Target, a sulfurtransferase from Pseudomonadota: MKRDEEGYLVNPEDWTKEIAIELAKEEQLELNDECWIVIDFIRDYYSKRKIVVDIRHVVKHLVNELDYDKKQARNQIFKLFPYGYVKQACKIAGMKRPRGWSSG

Starting nanobody (VHH), numbered sequentially along the chain: EVQLLESGGGEVQPGGSLRLSCAASGFTVSKHAISWYRQAPGKQREWVSVILKRGSTQYAESVKGRFTISRDNAKNTLYLQMSSLRAEDTAVYYCAKLDPSVGPGSYYWGQGTLVTVKP

A model of the two together, with the target as the first chain:
């Protein structure tokens, strides 16, 4: 598969769960059940809307589906992906590298 | 007083089927995410499946297509239907519920039920 200079997949359609495990190994992460809940939500959102889901929607998903409140869900995302939602969760989920959304 | 009691384990031939049950008390199974985990001899406990509060399900890749998680709200019971069993499925199986009082990622565990797949 093709990856850009920062290691993101160029084509999200090339993604497999095996690729996600390999990307996670590069980050020294093992993907537990809550990692997969996040990753699958990112992939499902992308498949339906063709955009990369914002972290606030992931927080809402975890609150709706797990026994967390908003603060707990947000804290859990950063515990699962300590170097950042975009740099780890979205990248491992096979999303393209985001372009400067907040140019200012 | 959250309690989880697994049952239905046993010895089965390769390719066989078993249904595990997890009787829950102290909470309503339909209002919480509940998971199955397993631990093979000499290995770390690994996640198998989850049913989320709104009913969607997820599976570890190693069991996808062979195992089905479900719940019976009238009996307050979680199930794991296992089919096409293989030797690597031999493990003690646990059901688990999040315990947010201890902190994120903490779980209540049952005592486990042993599944042995032998020729």
């Amino acid at each position: 598969m093709k990856r850009d200079e920062e290691g993101y997949l160029v084509n999200p359609e090339d993604w497999t769960k095996e690729i996600a495990i390999e990307l996670a190994k590069e980050e020294q992460l093992e993907l537990n059940d809550e990692c997969w809940i996040v990753i699958d939500f990112i992939r499902d959102y992308y498949s339906k809307r063709k955009i990369v889901v914002d972290i606030r929607h992931v927080v809402k998903h975890l609150v709706n589906e797990l026994d967390y409140d908003k603060k707990q869900a947000r804290n859990q995302i950063f515990k699962l992906f300590p170097y950042g939602y975009v740099k780890q969760a979205c990248k491992i989920a096979g999303m393209k590298r985001p372009r400067g959304w907040s140019s200012g | 007083e959250v309690q989880l009691l697994e049952s239905g384990g046993g010895e089965v031939q390769p390719g066989g089927s078993l249904r595990l049950s997890c009787a829950a008390s102290g909470f309503t199974v339909s209002k919480h995410a509940i998971s199955w985990y397993r631990q093979a001899p000499g290995k770390q406990r690994e996640w198998v499946s989850v049913i989320l509060k709104r009913g969607s399900t997820q599976y570890a890749e190693s069991v996808k297509g062979r195992f089905t998680i479900s719940r019976d709200n009238a009996k307050n019971t979680l199930y794991l239907q296992m089919s096409s069993l293989r030797a690597e499925d031999t493990a003690v199986y646990y059901c688990a519920k999040l315990d947010p009082s201890v902190g994120p990622g903490s779980y209540y565990w049952g005592q486990g039920t042993l599944v042995t797949v032998k020729p």

The target site combined acidic residues (Asp33, Glu34, Asp40, Asp44, Glu65, Asp67) with nonpolar and aromatic ones (Trp36, Ile37, Leu66, Tyr68). It was mostly helical, with Asp67 and Tyr68 in a loop. All structures and outcomes were computed, and experiments might show otherwise. Each variant was built on the best design so far and compared with it. Changed residues belong to the binder, and their contact partners to the target.

The first variant combined R54Y in CDR2 with L98K in CDR3. Arg54 had contacted target Asn64 and Glu65, and Leu98 had rested against Leu66 and Tyr68. Predicted affinity was far lower, and the complex could not be modelled reliably. Placing a charge against nonpolar side chains may have been costly.

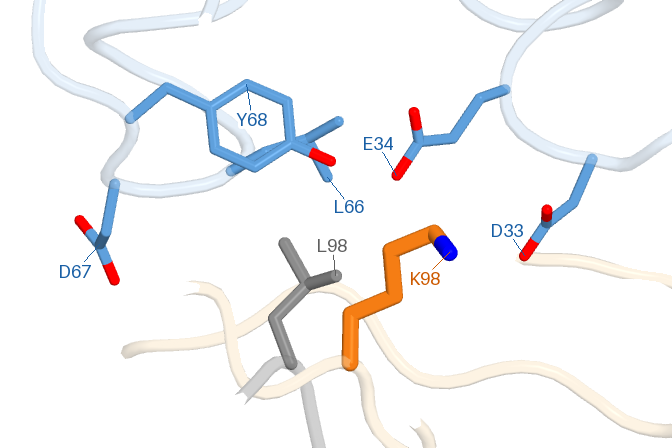
L98K near target Leu66 and Tyr68, with the old side chain gray, the new one orange and target residues blue. Each close-up shows one of several predicted models, with close polar atoms joined by dashes; only those that persist from model to model count as bonds in the text.

P100G and Y107R altered CDR3, where Pro100 had touched target Asp67 and Tyr107 had hydrogen-bonded to Asp33. Predicted affinity increased, and both changes were kept. Arg107 formed salt bridges with Asp33 and Glu34, while binder Gly100 and Ser101 made backbone-to-backbone hydrogen bonds with Leu66 and Asp67, respectively. Charge pairing and a freer backbone probably outweighed the lost salt bridge from binder Lys97 to Asp67.

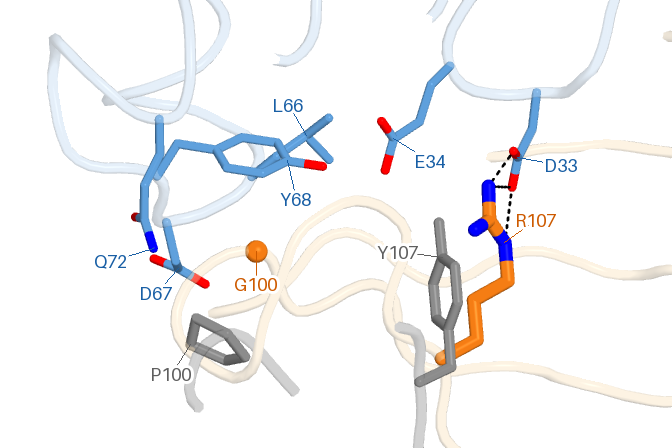
Y107R and P100G near target Asp33, Glu34, Leu66 and Asp67.

L52F and R107W replaced a CDR2 leucine lying against target Ile37 and Glu65, and the arginine paired with Asp33 and Glu34. Predicted affinity decreased sharply. Phe52 met His61 and Glu65, while Trp107 still touched both its acidic partners but could not form salt bridges, a plausible source of the loss.

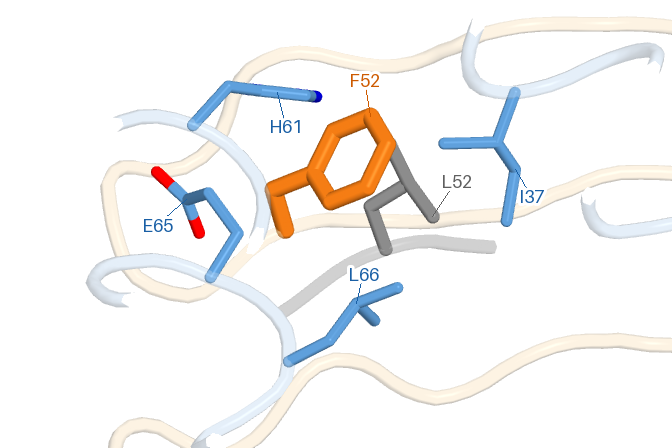
L52F near target Ile37, His61 and Glu65.

S35G and G105T came next. Ser35 in CDR1 had hydrogen-bonded to target Asp33, and the Gly105 backbone in CDR3 to Tyr68. The pair was predicted to be neutral and was not kept. Gly35 had no stable contact and Thr105 preserved the backbone bond, suggesting that the serine hydroxyl was dispensable here.

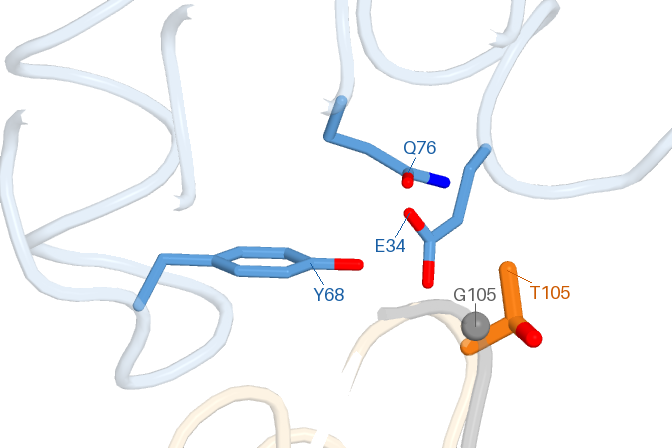
G105T near target Glu34, Tyr68 and Gln76.

P104N and G105I changed a CDR3 proline that grazed target Tyr68, Gln76 and Lys79, and the glycine bonded to Tyr68. Predicted affinity was essentially unchanged, and neither was retained. Asn104 hydrogen-bonded to Lys79, and Ile105 lay against Glu34, Leu66 and Tyr68. Lost hydrogen bonds, including those from binder Ser35 and Gln58, may have cancelled these gains.

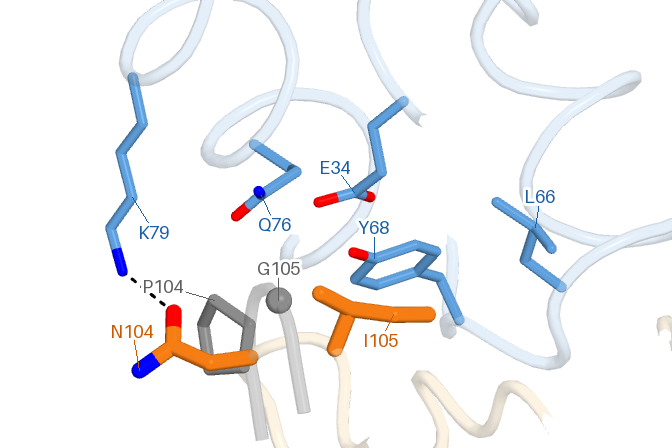
G105I and P104N near target Glu34, Leu66, Tyr68 and Lys79.

S35D and G105L again replaced the residues bonded to target Asp33 and Tyr68. This variant was predicted to be strongly deleterious and yielded no dependable binding geometry. Since position 105 had accepted threonine and isoleucine, crowding or repulsion between binder Asp35 and target Asp33 seemed the likelier cause.

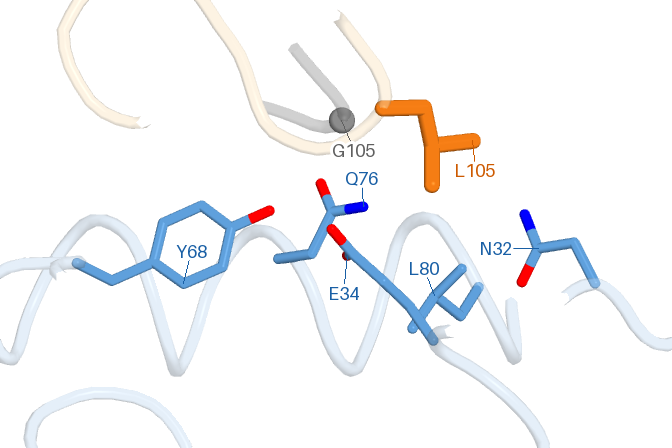
G105L laid onto the earlier design's pose, near target Glu34 and Tyr68.

S56D and Q58L lay in CDR2, where Ser56 had lacked a stable partner and Gln58 had hydrogen-bonded to target Asp40. Predicted affinity was higher, making this the best design so far. Leu58 packed against Ile37 and Asp40, while Asp56 made no lasting contact. Added nonpolar packing may explain the gain, although neither change was tested alone.

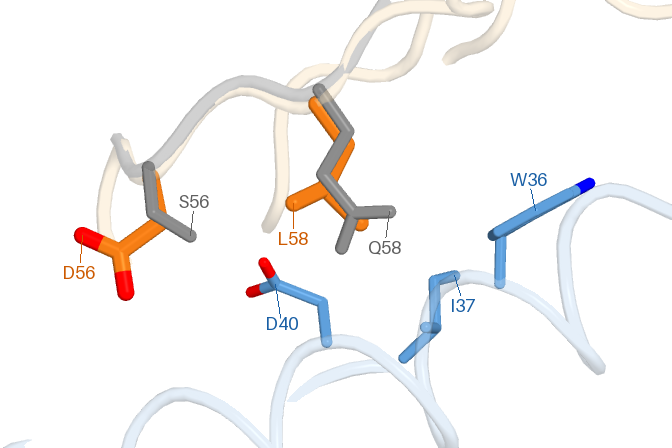
Q58L and S56D near target Trp36, Ile37 and Asp40.

A33F in CDR1 was paired with R54Y. Ala33 had only brushed target Glu65 and Leu66, and Arg54 had contacted Asn64 and Glu65. The predicted effect was neutral, so the variant was set aside. Phe33 reached Ile37 and Leu66, whereas Tyr54 found no regular partner, so a gain and a loss may have balanced.

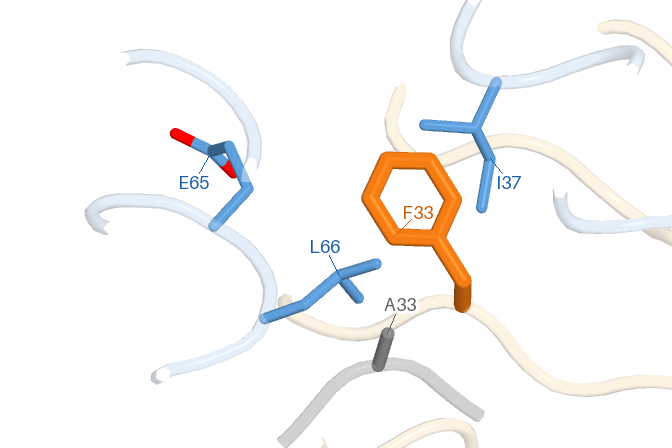
A33F near target Ile37, Glu65 and Leu66.

G100R and G103A replaced two CDR3 glycines, the first bonded to the backbone of target Leu66 and the second skimming Tyr68. Predicted affinity decreased. Arg100 lay against Asp67 and Tyr68, and Ala103 had no stable contact. The backbone bonds from binder positions 100 and 101 disappeared, which probably mattered more than the new packing.

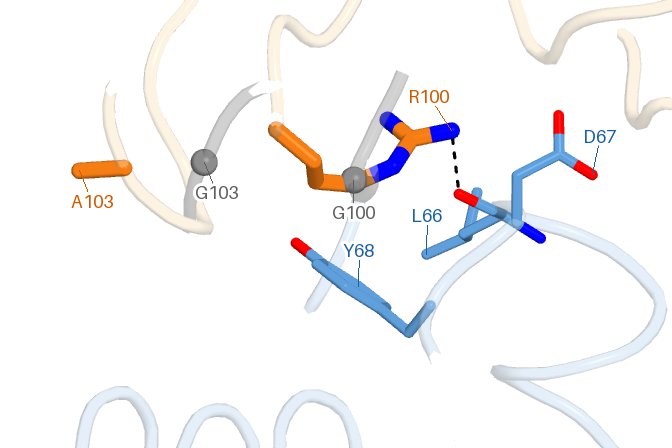
G100R and G103A near target Leu66, Asp67 and Tyr68.

S35K and Y59T altered the serine bonded to target Asp33 and a CDR2 tyrosine whose backbone bonded to Lys17. Together they were expected to hurt binding severely, and no reliable placement emerged. Lysine would have complemented the charge of Asp33, so its length may have been the problem, though Y59T could also have contributed.

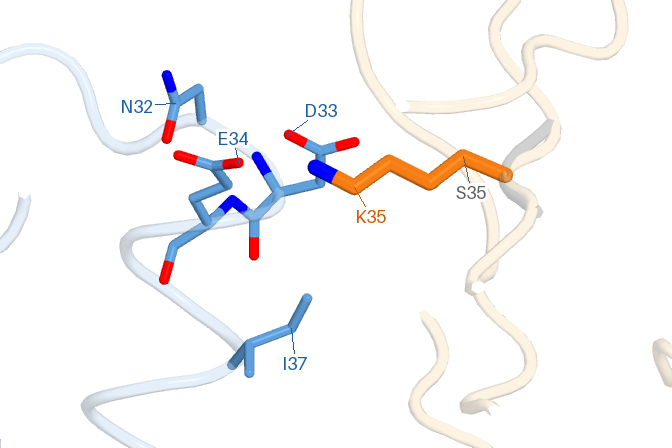
S35K laid onto the earlier design's pose, near target Asp33 and Glu34.

K31R and S35Y both fell in CDR1, where Lys31 had lightly touched target Asp67 and Ser35 had bonded to Asp33. Predicted affinity was much lower. Arg31 remained peripheral, and Tyr35 pressed against Asp33 without the hydrogen bond. Binder Gly100 and Ser101 lost their backbone bonds, suggesting that the bulky ring disturbed the seating of CDR3.

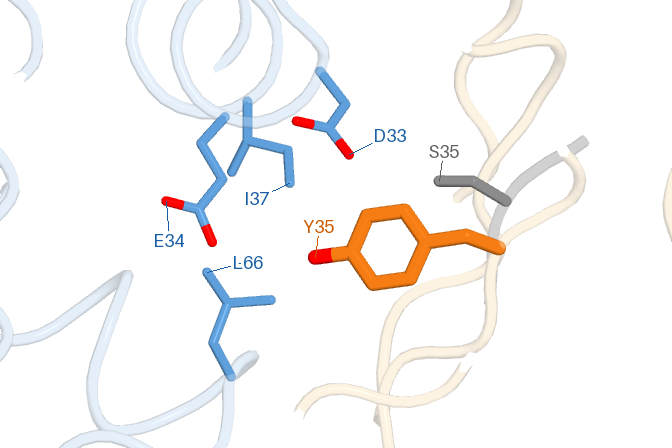
S35Y near target Asp33, Glu34, Ile37 and Leu66.

A33F was then combined with S106G in CDR3. Ala33 had made marginal contact with target Glu65 and Leu66, and Ser106 had no steady partner. The pair was predicted to be beneficial and was carried forward. Phe33 again covered Ile37 and Leu66, Gly106 grazed Tyr68, and binder framework Trp47 gained contacts with Leu31 and Asn32. Either R54Y had earlier masked a benefit of the phenyl ring's packing, or Gly106 helped CDR3 to settle, or perhaps both.

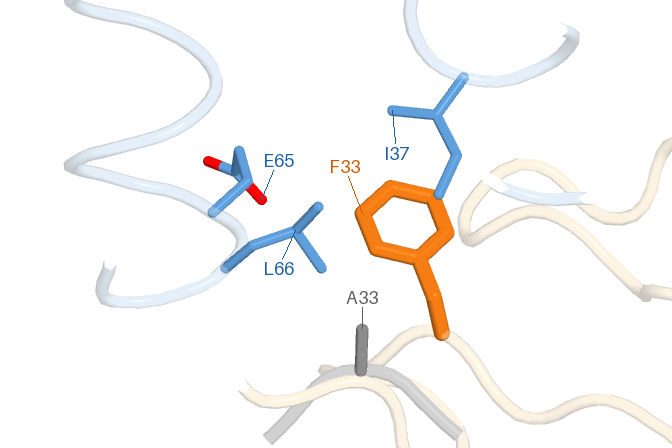
A33F beside target Ile37, Glu65 and Leu66.

S35N and R54K followed. In the best design so far, Ser35 bonded to target Asp33, and Arg54 now formed salt bridges with Asp40 and Asp44. Predicted affinity was lower. Asn35 kept the hydrogen bond, but Lys54 reached only Asp40, perhaps because an amine spans two carboxylates less readily than a guanidinium group does.

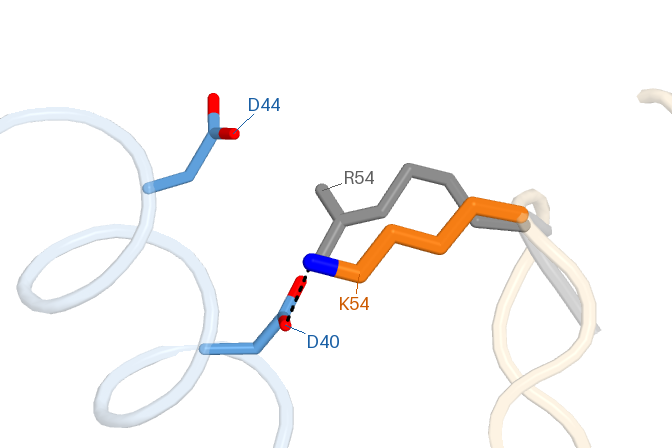
R54K near target Asp40 and Asp44.

S101A and R107Y changed the serine bonded to the backbone of target Asp67 and the arginine bridging Asp33 and Glu34. The combination was predicted to be deleterious. Ala101 only skimmed Leu66 and Asp67, and Tyr107 hydrogen-bonded to Asp33 without pairing charges. Either loss could have been responsible.

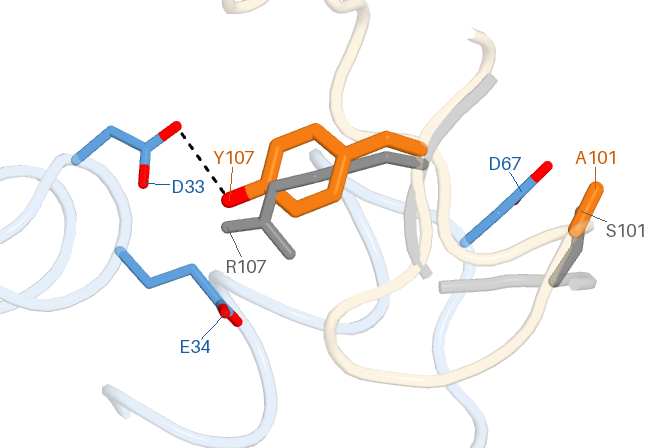
R107Y and S101A near target Asp33, Glu34 and Asp67.

F33A and G100P restored two starting residues. Phe33 had covered target Ile37 and Leu66, and Gly100 had bonded to the Leu66 backbone. Predicted affinity decreased greatly, and the binder shifted on the target. Ala33 scarcely reached the surface, and Pro100 rested on Asp67 and Tyr68. Proline has no amide hydrogen to donate, which probably compounded the loss of the ring.

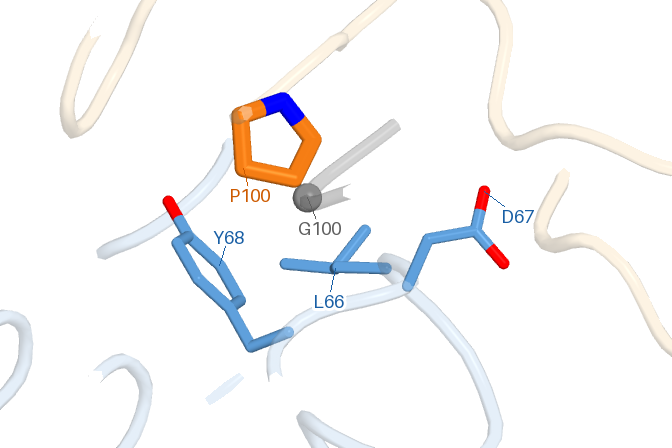
G100P near target Leu66, Asp67 and Tyr68.

S35V and L58W replaced the serine bonded to target Asp33 and a leucine that by now lay against Lys17 and Trp36. A large decrease in predicted affinity followed. Val35 touched Asp33 without a hydrogen bond and Trp58 kept the leucine's partners, but the binder moved and its Gly105 lost the bond to Tyr68. Extra bulk at either position may have displaced it.

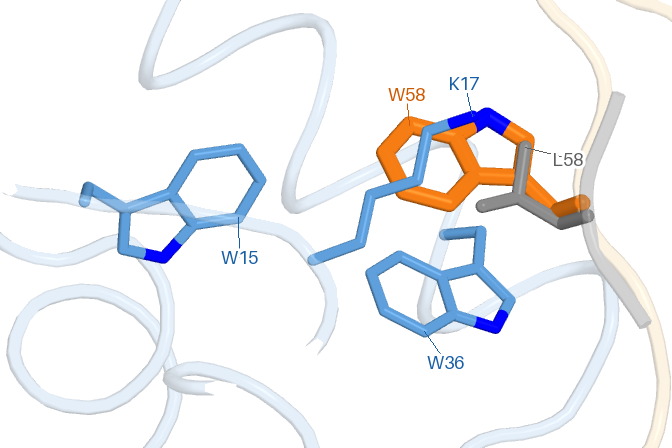
L58W near target Trp15, Lys17 and Trp36.

D99N and G100P altered a CDR3 aspartate close to the like charge of target Asp67, and the glycine bonded to Leu66. The variant was expected to hurt binding substantially. Asn99 had no stable contact, Pro100 traded the backbone bond for packing against Asp67 and Tyr68, and binder Arg54 lost both salt bridges. Any relief of repulsion was apparently too small to compensate.

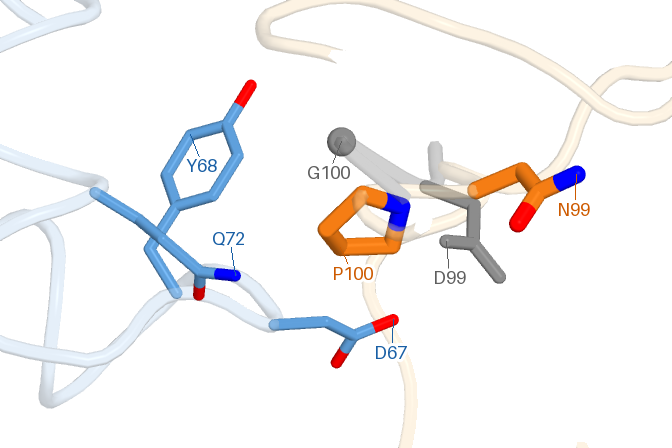
G100P and D99N near target Asp67, Tyr68 and Gln72, with the old binder laid onto the new pose.

The best design overall carried A33F, S56D, Q58L, P100G, S106G and Y107R. Its interface was modelled with confidence, and its predicted affinity was far higher than that of the starting nanobody.

Final sequence: EVQLLESGGGEVQPGGSLRLSCAASGFTVSKHFISWYRQAPGKQREWVSVILKRGDTLYAESVKGRFTISRDNAKNTLYLQMSSLRAEDTAVYYCAKLDGSVGPGGRYWGQGTLVTVKP

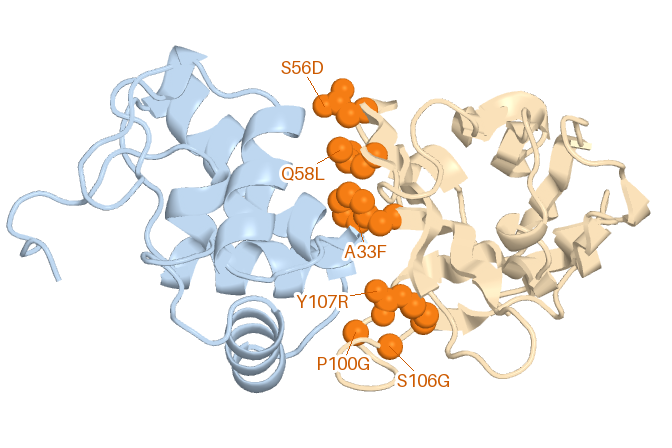
The final complex, with the target pale blue, the binder pale orange and side chains that differ from the start as orange spheres.

Against this target, the predictions favored arginines facing pairs of acids: binder Arg107 at target Asp33 and Glu34, and binder Arg54 at Asp40 and Asp44. They also favored a CDR3 backbone able to hydrogen-bond along target Leu66 to Tyr68, through binder Gly100, Ser101 and position 105, which tolerated threonine or isoleucine. The preferred nonpolar contacts came from binder Phe33 on Ile37 and Leu66, Leu98 on Leu66, and Trp47 and Leu58 on Trp36. Binder position 35, facing Asp33, appeared to need a small residue such as serine.

The predictions disfavored anything larger than serine at binder position 35, proline or arginine at 100, aromatic residues at 107 and, more tentatively, lysine at 98 or tryptophan at 58. Because all changes came in pairs, each single-position preference remained an inference.